A binder at this site has to cover a patch of leucine, methionine and phenylalanine while accommodating the lysines, glutamates, arginine and asparagines around it. Burying the nonpolar patch is useful only if those polar neighbors keep their water or find new partners. The target is a DUF4180 domain-containing protein from the bacterial candidate phyla, and the binder is a helical minibinder of 88 residues. All structures and outcomes here are computed, and none has been checked by experiment.

Target sequence: MQAIEKNGIRYVSGIKGSKLIEKESDVNLVMEAAYEKDADRAMLYKENLPAEFTKLASGQAGMVLHKFMTYRMKLAVVVDKEDTEKGKFAEMVTEVNMHNNLFHVFTESETAEEWLVKEN

Starting binder sequence: DKKIKKAKEQLKKYEEELNEYYEAFDLEVIEFDFDNLEDTGIEIIEDIAELIKKLRKKKDGKIVQILENLYLQLLFLIFELFELLDEQ

Backbone model:
């Protein structure tokens, strides 16, 4: 993972094309990397996440998010446009992006970064 | 079936934890209706979000953070259940 700072705000980003999280214990390693880099925010690409992350019935999204929220880590996930167009994952994205400052889903890293580096 | 049971059990745990805060605020406790979850679950989730919005204006940032975590856990479990039930 790499540390990025913008507008005085630091976050850790997954590397595109790399698998970072396949099992629950892998989330702890991401948290440790963020802590070591003095970051309280993360950007993860769909490719960094378990293969069934966007299939909500798999429980993978809930497992990942539970760990990030336990540590109060602000998380942006970047997925494919098609993931947000139909199905239960798309409906969840619409709902989750409305009402909280802890977790949003985006289709472009530029928009995700803009959200991550907002104050309040 | 086993995944549905596990998800319902986990949702009940978060519901119980949330209701401890509701009782402390003298609010009527919430109860998810698993027979009508798709019709009623989102309304309950949005009611929780509205409470958090009101509490954020009043101050107590630690309580707001705890409730935000519970809200998001409930939201993900509800959508997990929506998809599991559709697969049945």
């Amino acid at each position: 993972m790499q540390a990025i700072e913008k507008n005085g705000i630091r976050y850790v980003s997954g590397i595109k094309g790399s698998k970072l999280i396949e099992k629950e214990s892998d989330v702890n390693l991401v948290m440790e990397a963020a802590y070591e880099k003095d970051a309280d925010r993360a950007m993860l690409y769909k490719e960094n996440l378990p293969a069934e992350f966007t299939k909500l019935a798999s429980g993978q999204a809930g497992m990942v998010l539970h760990k990030f929220m336990t540590y109060r880590m602000k998380l942006a996930v970047v997925v494919d446009k098609e993931d947000t167009e139909k199905g239960k994952f798309a409906e969840m994205v619409t709902e989750v992006n409305m009402h909280n400052n802890l977790f949003h889903v985006f289709t472009e890293s530029e928009t995700a970064e803009e959200w991550l580096v907002k104050e309040n | 079936d086993k995944k549905i049971k596990k998800a319902k059990e986990q949702l009940k745990k978060y519901e119980e934890e949330l209701n401890e805060y509701y009782e402390a605020f003298d609010l009527e406790v919430i109860e998810f209706d698993f027979d009508n979850l798709e019709d009623t679950g989102i309304e309950i989730i949005e009611d929780i979000a509205e409470l958090i919005k009101k509490l954020r204006k009043k101050k107590d940032g630690k309580i707001v953070q705890i409730l935000e975590n519970l809200y998001l856990q409930l939201l993900f479990l509800i959508f997990e259940l929506f998809e599991l039930l559709d697969e049945q």

The binder's third helix supplies most of the interface. Its L72, L75, F76 and F79 lie across a target surface that includes L56, L65, M69, M92 and F103. Toward one end, binder D86 and E87 pair with target K88 and K55; toward the other, binder E68 pairs with target R72. Each mutant is compared with the template, the best design up to that point, beginning with the starting binder.

The first mutant combines E to M at position 68, Y to W at position 71, L to V at position 72 and E to L at position 83. The calculation strongly disfavors it and finds no reliable binding arrangement. In the template, binder E68 forms a salt bridge with target R72, and binder E83 hydrogen-bonds to the backbone of target L56 and A57. Nonpolar side chains can do neither, but the loss cannot be assigned to any one replacement.

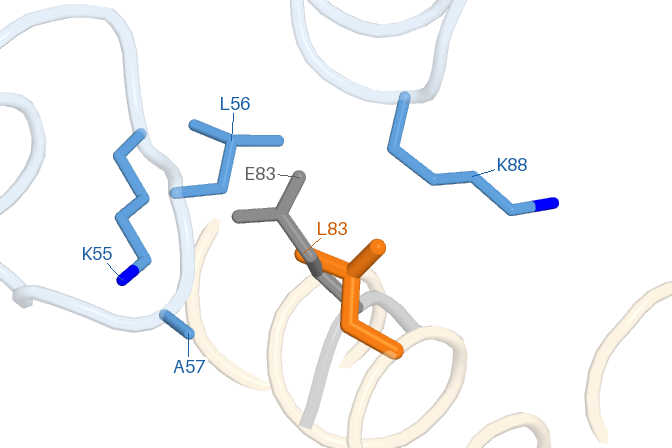
E to L at binder position 83 beside target K55, L56, A57 and K88, with the old side chain gray, the new one orange and target residues blue. Here and below, any dashes link polar atoms that lie close in one sampled model; the text counts only contacts that most of the models share.

Together, N to Q at position 69, L to I at position 72, L to H at position 75 and F to L at position 76 are predicted to impair binding. Binder Q69 hydrogen-bonds to the backbone of target M69, where N69 bonds to target R72, and binder I72 trades target L102 for L65 and F103. Binder H75 loses target V96, and binder L76 loses target F103. A polar ring on nonpolar surface may be costly, though the histidine's effect is not isolated.

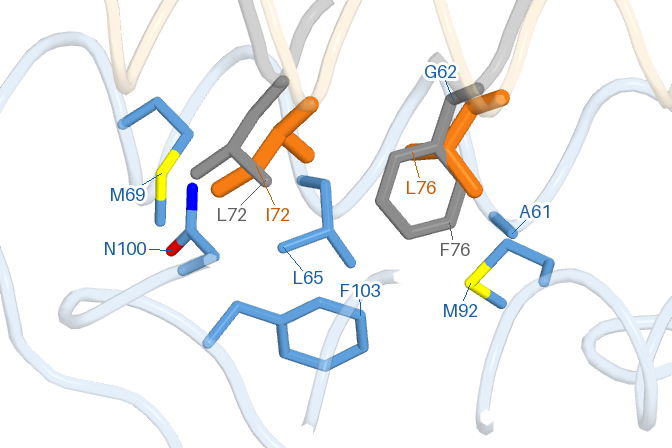
F to L at binder position 76 and L to I at position 72, with target A61, G62, L65, M69, M92, N100 and F103.

On its own, Y to H at position 71 leaves predicted binding essentially unchanged. The tyrosine only grazes target E95, H99 and N100, and the histidine grazes just H99, so there seems to be little to lose. The starting binder remains the template.

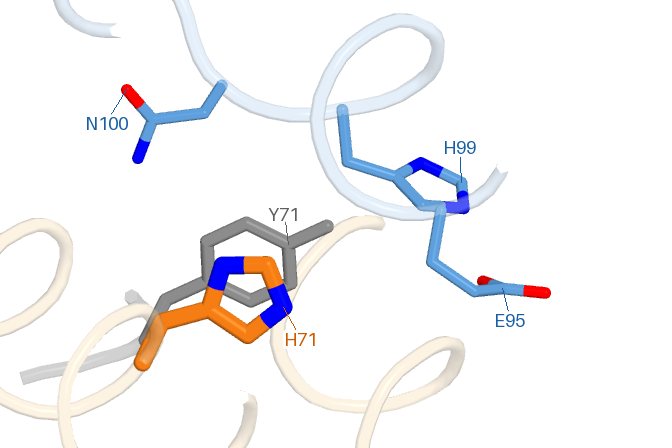
Y to H at binder position 71, near target E95, H99 and N100.

The next mutant carries Y to T at position 71, E to L at position 80, E to Q at position 83 and L to M at position 84. It is heavily disfavored by the calculation, with no dependable model of the complex. The original binder residues at 80, 83 and 84 all meet target L56 or A57. Glutamine can still hydrogen-bond, but it lacks the charge that plausibly suits E83 to its place between target K55 and K88.

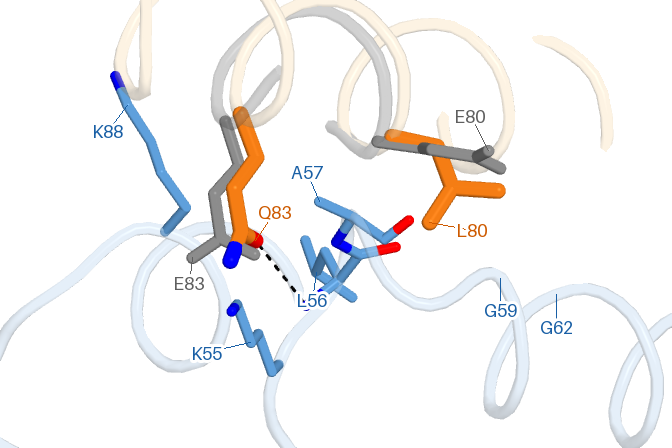
E to Q at binder position 83 and E to L at position 80, with target K55, L56, A57, G59, G62 and K88.

Combining I to L at position 45, K to E at position 54, Q to Y at position 65 and Y to H at position 71 is predicted to improve binding greatly. Binder Q65 engages target R72, whereas Y65 lies against both R72 and L102 and hydrogen-bonds to the backbone of target M69. Binder H71 now rests against target H99 and hydrogen-bonds to target N100, as does the backbone of binder E68. Binder L45 and E54 make no lasting contact.

The gain probably comes from a closer fit to the target loop around N100. The histidine alone makes no difference, however, and the tyrosine is not tested separately. All four replacements are carried forward in the new template.

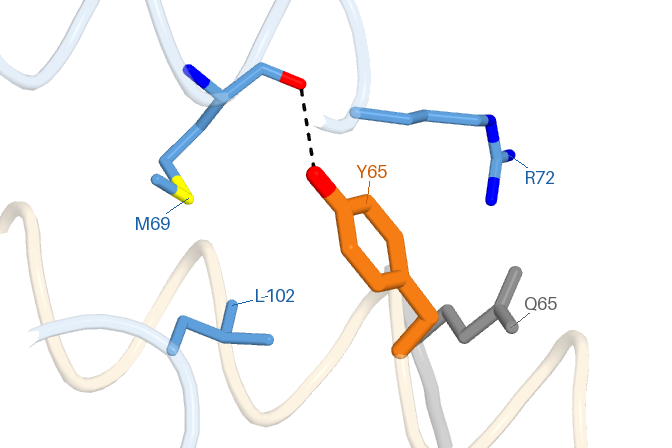
Q to Y at binder position 65, with target M69, R72 and L102.

With K to I at position 3, L to Y at position 72, E to A at position 80 and F to W at position 82, the calculation strongly disfavors the mutant. Binder I3 has no lasting contact, while A80 and W82 keep their predecessors' partners, target L56 and K88. Binder Y72 hydrogen-bonds to target H66 but gives up the leucine's contacts with target N100 and F103. Binder Y65 and E68 also lose their hydrogen bonds to target M69 and N100, suggesting that the ring disturbs this end of the helix.

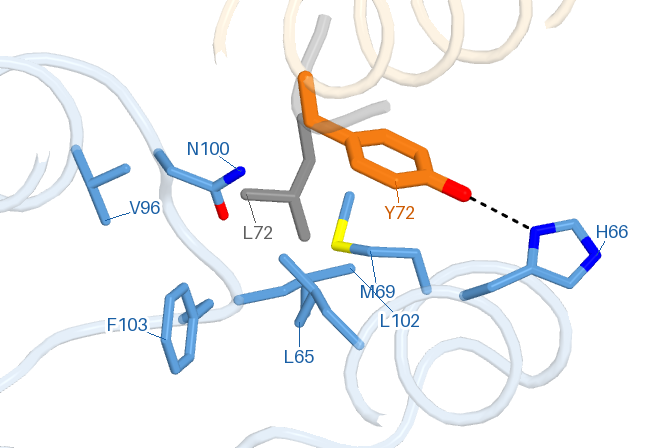
L to Y at binder position 72, with target L65, H66, M69, V96, N100, L102 and F103.

A to V at position 49, in the second helix, is predicted to impair binding. Both side chains touch target H99, but with valine, binder I42 loses target E95 and binder E46 loses target H99. The branched side chain may hold this helix slightly away from the target.

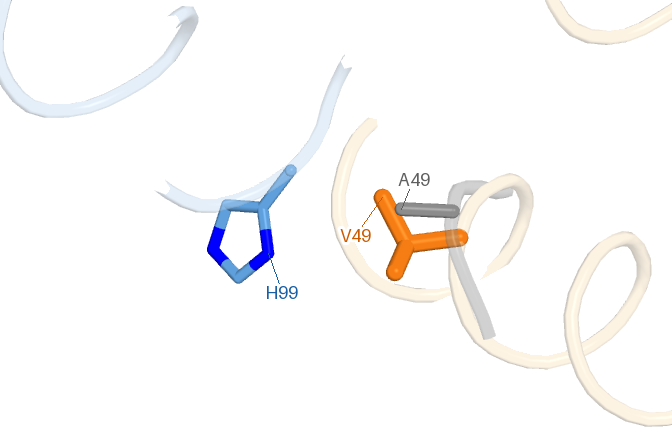
A to V at binder position 49, beside target H99.

The calculation is about indifferent to E to Q at position 80. The glutamine keeps the contact with target L56 and adds a hydrogen bond to the backbone of target A57. That bond may only repay the cost of displacing water, and the template retains its glutamate.

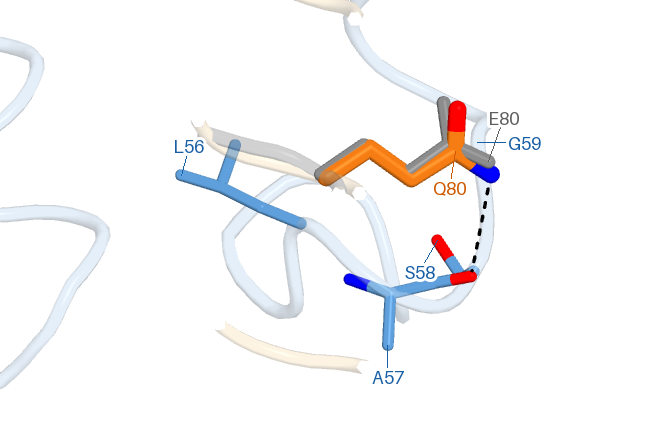
E to Q at binder position 80, with target L56, A57, S58 and G59.

L to G at position 72 is predicted to impair binding severely. The leucine sits among target L65, M69, N100 and F103, whereas glycine merely brushes M69 and N100. Removing the side chain probably leaves a gap, and glycine also tends to destabilize helices.

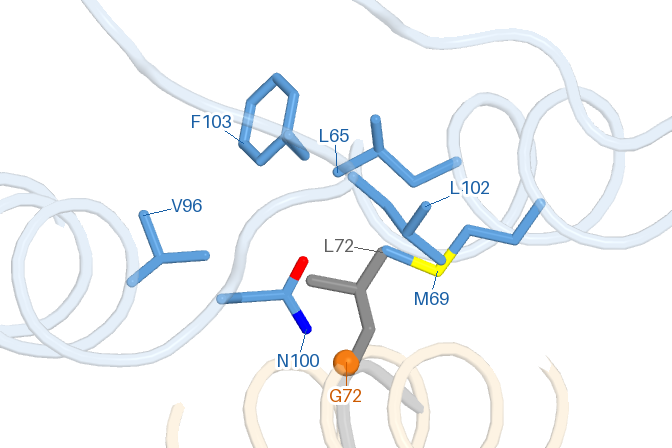
L to G at binder position 72, with target L65, M69, V96, N100, L102 and F103.

In the first helix, Y to D at position 14 is disfavored by the calculation. The tyrosine's faint contact with target H66 disappears, as does the contact between binder Q73 and the same histidine. The tyrosine may help support the third helix, though these small changes do not fully explain the result.

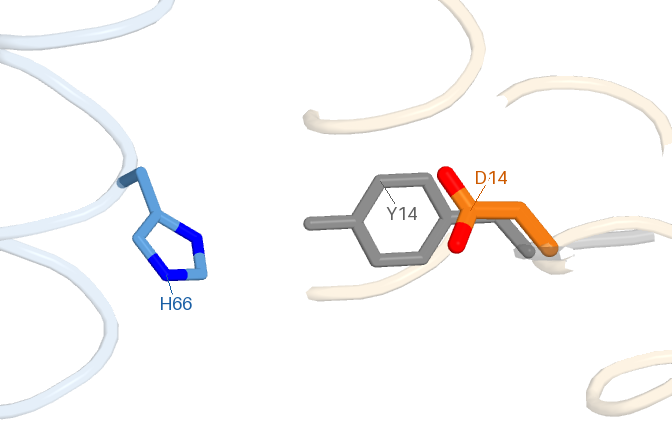
Y to D at binder position 14, near target H66.

For L to F at position 72, the prediction is a large impairment of binding. The ring retains target L65, M69 and F103 but loses N100. As in the mutant with tyrosine here, binder Y65 and E68 lose their hydrogen bonds to target M69 and N100, and E68 pairs with target R72 instead. In this template, the extra bulk appears to spoil the neighboring polar contacts.

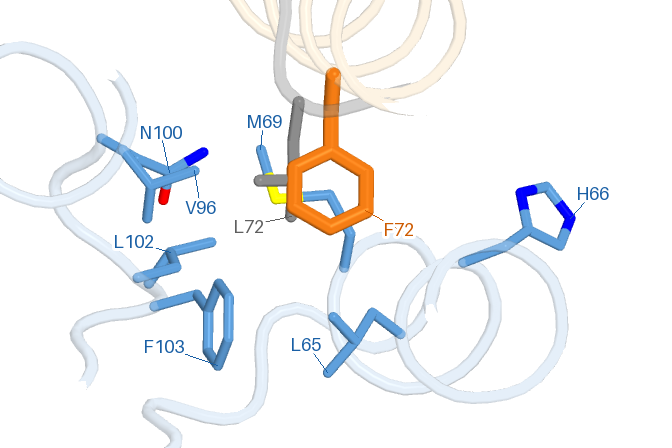
L to F at binder position 72, with target L65, H66, M69, V96, N100, L102 and F103.

Another mutant brings together A to V at position 49, E to Q at position 68, L to R at position 75 and E to L at position 83. The calculation disfavors it sharply and cannot place it on the target with confidence. Arginine puts a charge where binder L75 meets target M92, E95 and V96, and leucine cannot make the hydrogen bonds of binder E83. The valine is already unfavorable alone, so several causes are possible.

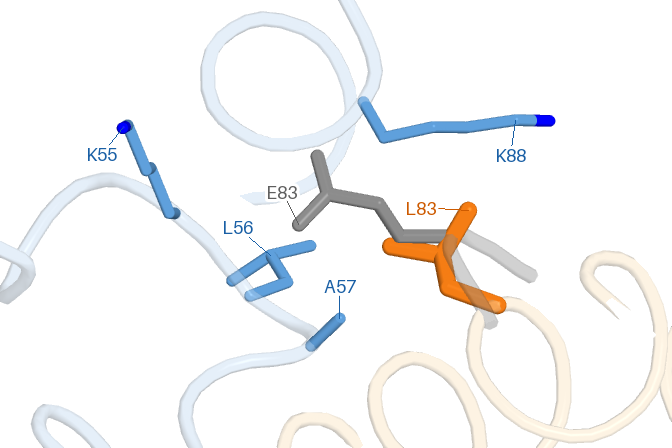
E to L at binder position 83, with target K55, L56, A57 and K88.

I to D at position 42 is predicted to impair binding substantially. The isoleucine rests against target E95, and aspartate puts a negative charge beside that glutamate. Repulsion is the likely cause, and binder E46 also loses its contact with target H99.

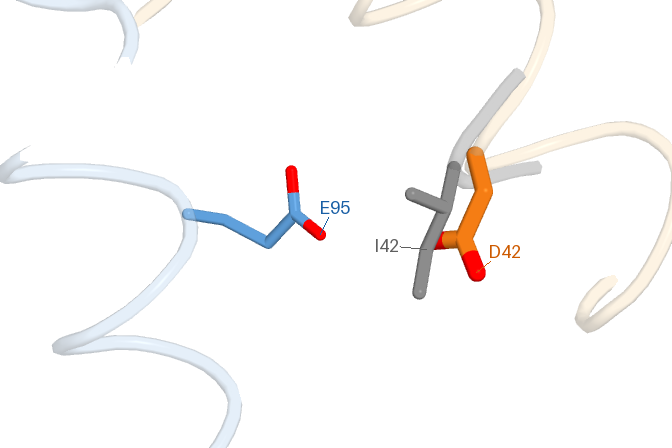
I to D at binder position 42, beside target E95.

A mutant with E to Q at position 68, F to K at position 79, E to Y at position 80 and E to Q at position 83 is strongly disfavored by the calculation. No trustworthy complex emerges. In the template, binder E68 engages target N100, N101 and L102, and binder F79 spans target L56, E91, M92 and E95. Lysine might pair with those glutamates but would probably cover the nonpolar residues poorly, and the charge at binder position 83 is gone as well.

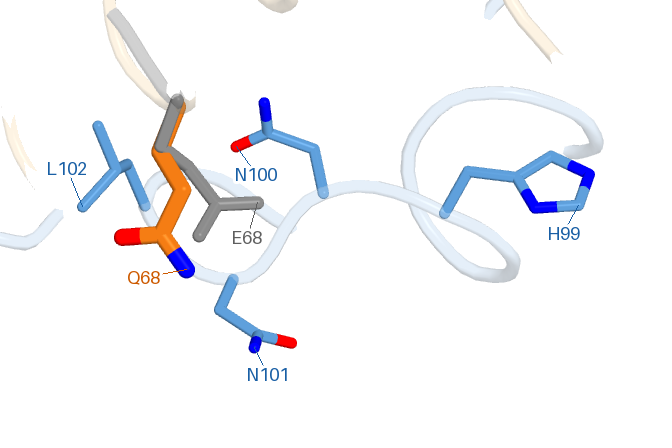
E to Q at binder position 68, with the mutant laid onto the template's pose beside target H99, N100, N101 and L102.

Y to E at position 65, N to L at position 69, L to F at position 72 and F to R at position 76 together leave predicted binding about where it is. Binder E65 and E68 form salt bridges with target R72, and binder L69 keeps target M69. Binder F72 again loses target N100, while binder R76 touches only target G62, abandoning the phenylalanine's other partners.

The contacts do not readily explain this tolerance, given how poorly F72 fares alone. The added salt bridge may compensate, or removing the ring at position 76 may make room for one at 72. The template stays as it is.

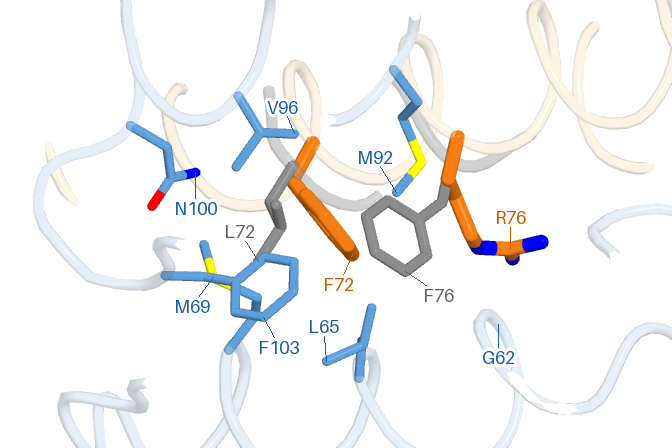
L to F at binder position 72 and F to R at position 76, with target G62, L65, M69, M92, V96, N100 and F103.

By itself, F to L at position 76 is favored by the calculation. The phenylalanine contacts target A61, G62, L65, M92 and F103, while leucine keeps only L65 and M92. Fewer contacts do not explain a gain, but the smaller side chain may sit more comfortably against the target helix. The earlier mutant containing L76 has other replacements and a different template, either of which could mask the benefit. This mutant becomes the template.

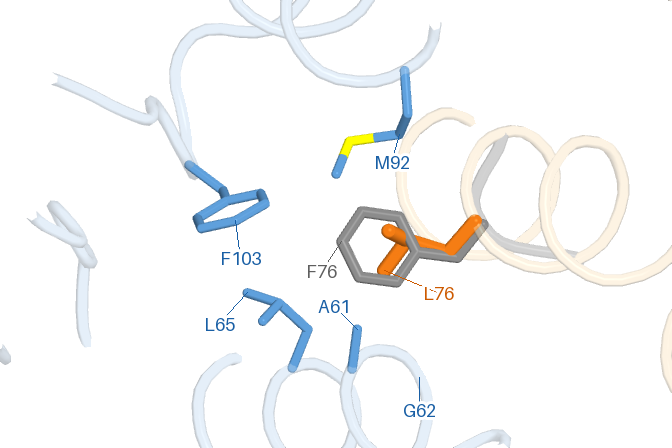
F to L at binder position 76, with target A61, G62, L65, M92 and F103.

L to T at position 72 is predicted to impair binding greatly. Threonine keeps target M69 and hydrogen-bonds to N100, but it no longer reaches L65 or F103. Binder E68 also loses its hydrogen bonds to target N100 and N101. The new bond apparently cannot make up for the lost nonpolar contact and the disturbed neighbor.

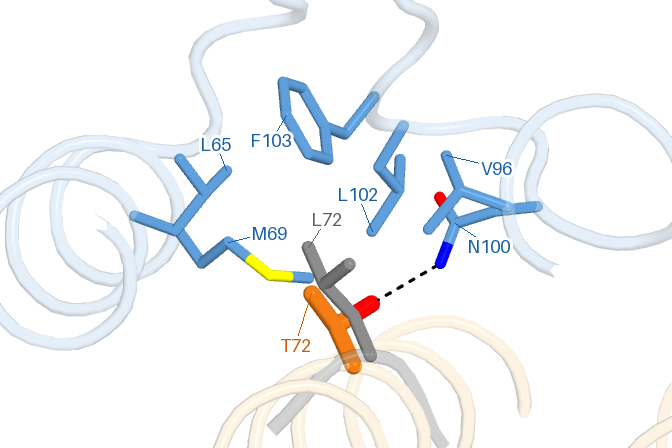
L to T at binder position 72, with target L65, M69, V96, N100, L102 and F103.

The best design overall is the template carrying I to L at position 45, K to E at position 54, Q to Y at position 65, Y to H at position 71 and F to L at position 76. The calculation strongly favors it over the starting binder and models its interface with confidence.

Final binder sequence: DKKIKKAKEQLKKYEEELNEYYEAFDLEVIEFDFDNLEDTGIEILEDIAELIKELRKKKDGKIVYILENLHLQLLLLIFELFELLDEQ

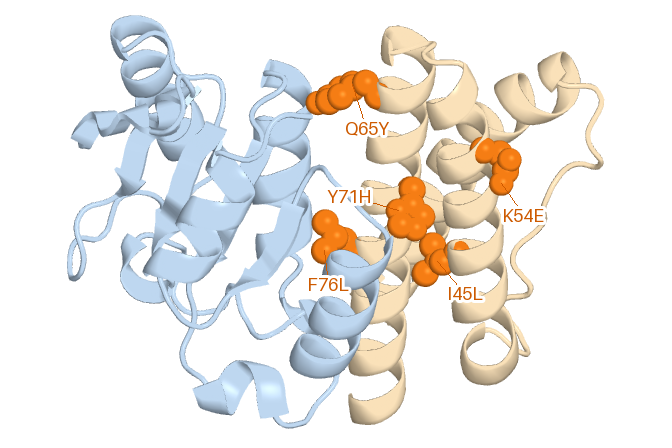
The final complex, with the target pale blue, the binder pale orange and side chains that differ from the start shown as orange spheres.

For this target, the predictions favor a helix with a nonpolar center and polar contacts at both ends. Binder position 72 is best served by leucine, which reaches target L65 and F103 without disturbing its neighbors. Glycine, threonine and phenylalanine each do much worse as single replacements, although phenylalanine is tolerated in one combination. At binder position 76, leucine is preferred to phenylalanine. Binder L75 and F79 complete the cover over target M92, and their replacements are tested only in groups, all disfavored.

At one end, the predictions favor binder Y65 and H71 together with E68, hydrogen-bonding to target M69, N100 and N101. At the other, they support keeping binder E83 against the backbone of target L56 and A57. Every mutant lacking it loses a reliable binding arrangement, though each has other replacements too. Binder D86 and E87 pair with the target lysines but are never varied, while position 80 accepts glutamate or glutamine. Outside the main helix, the predictions favor keeping binder A49 small beside target H99, retaining binder Y14, and avoiding an acid at binder position 42, next to target E95.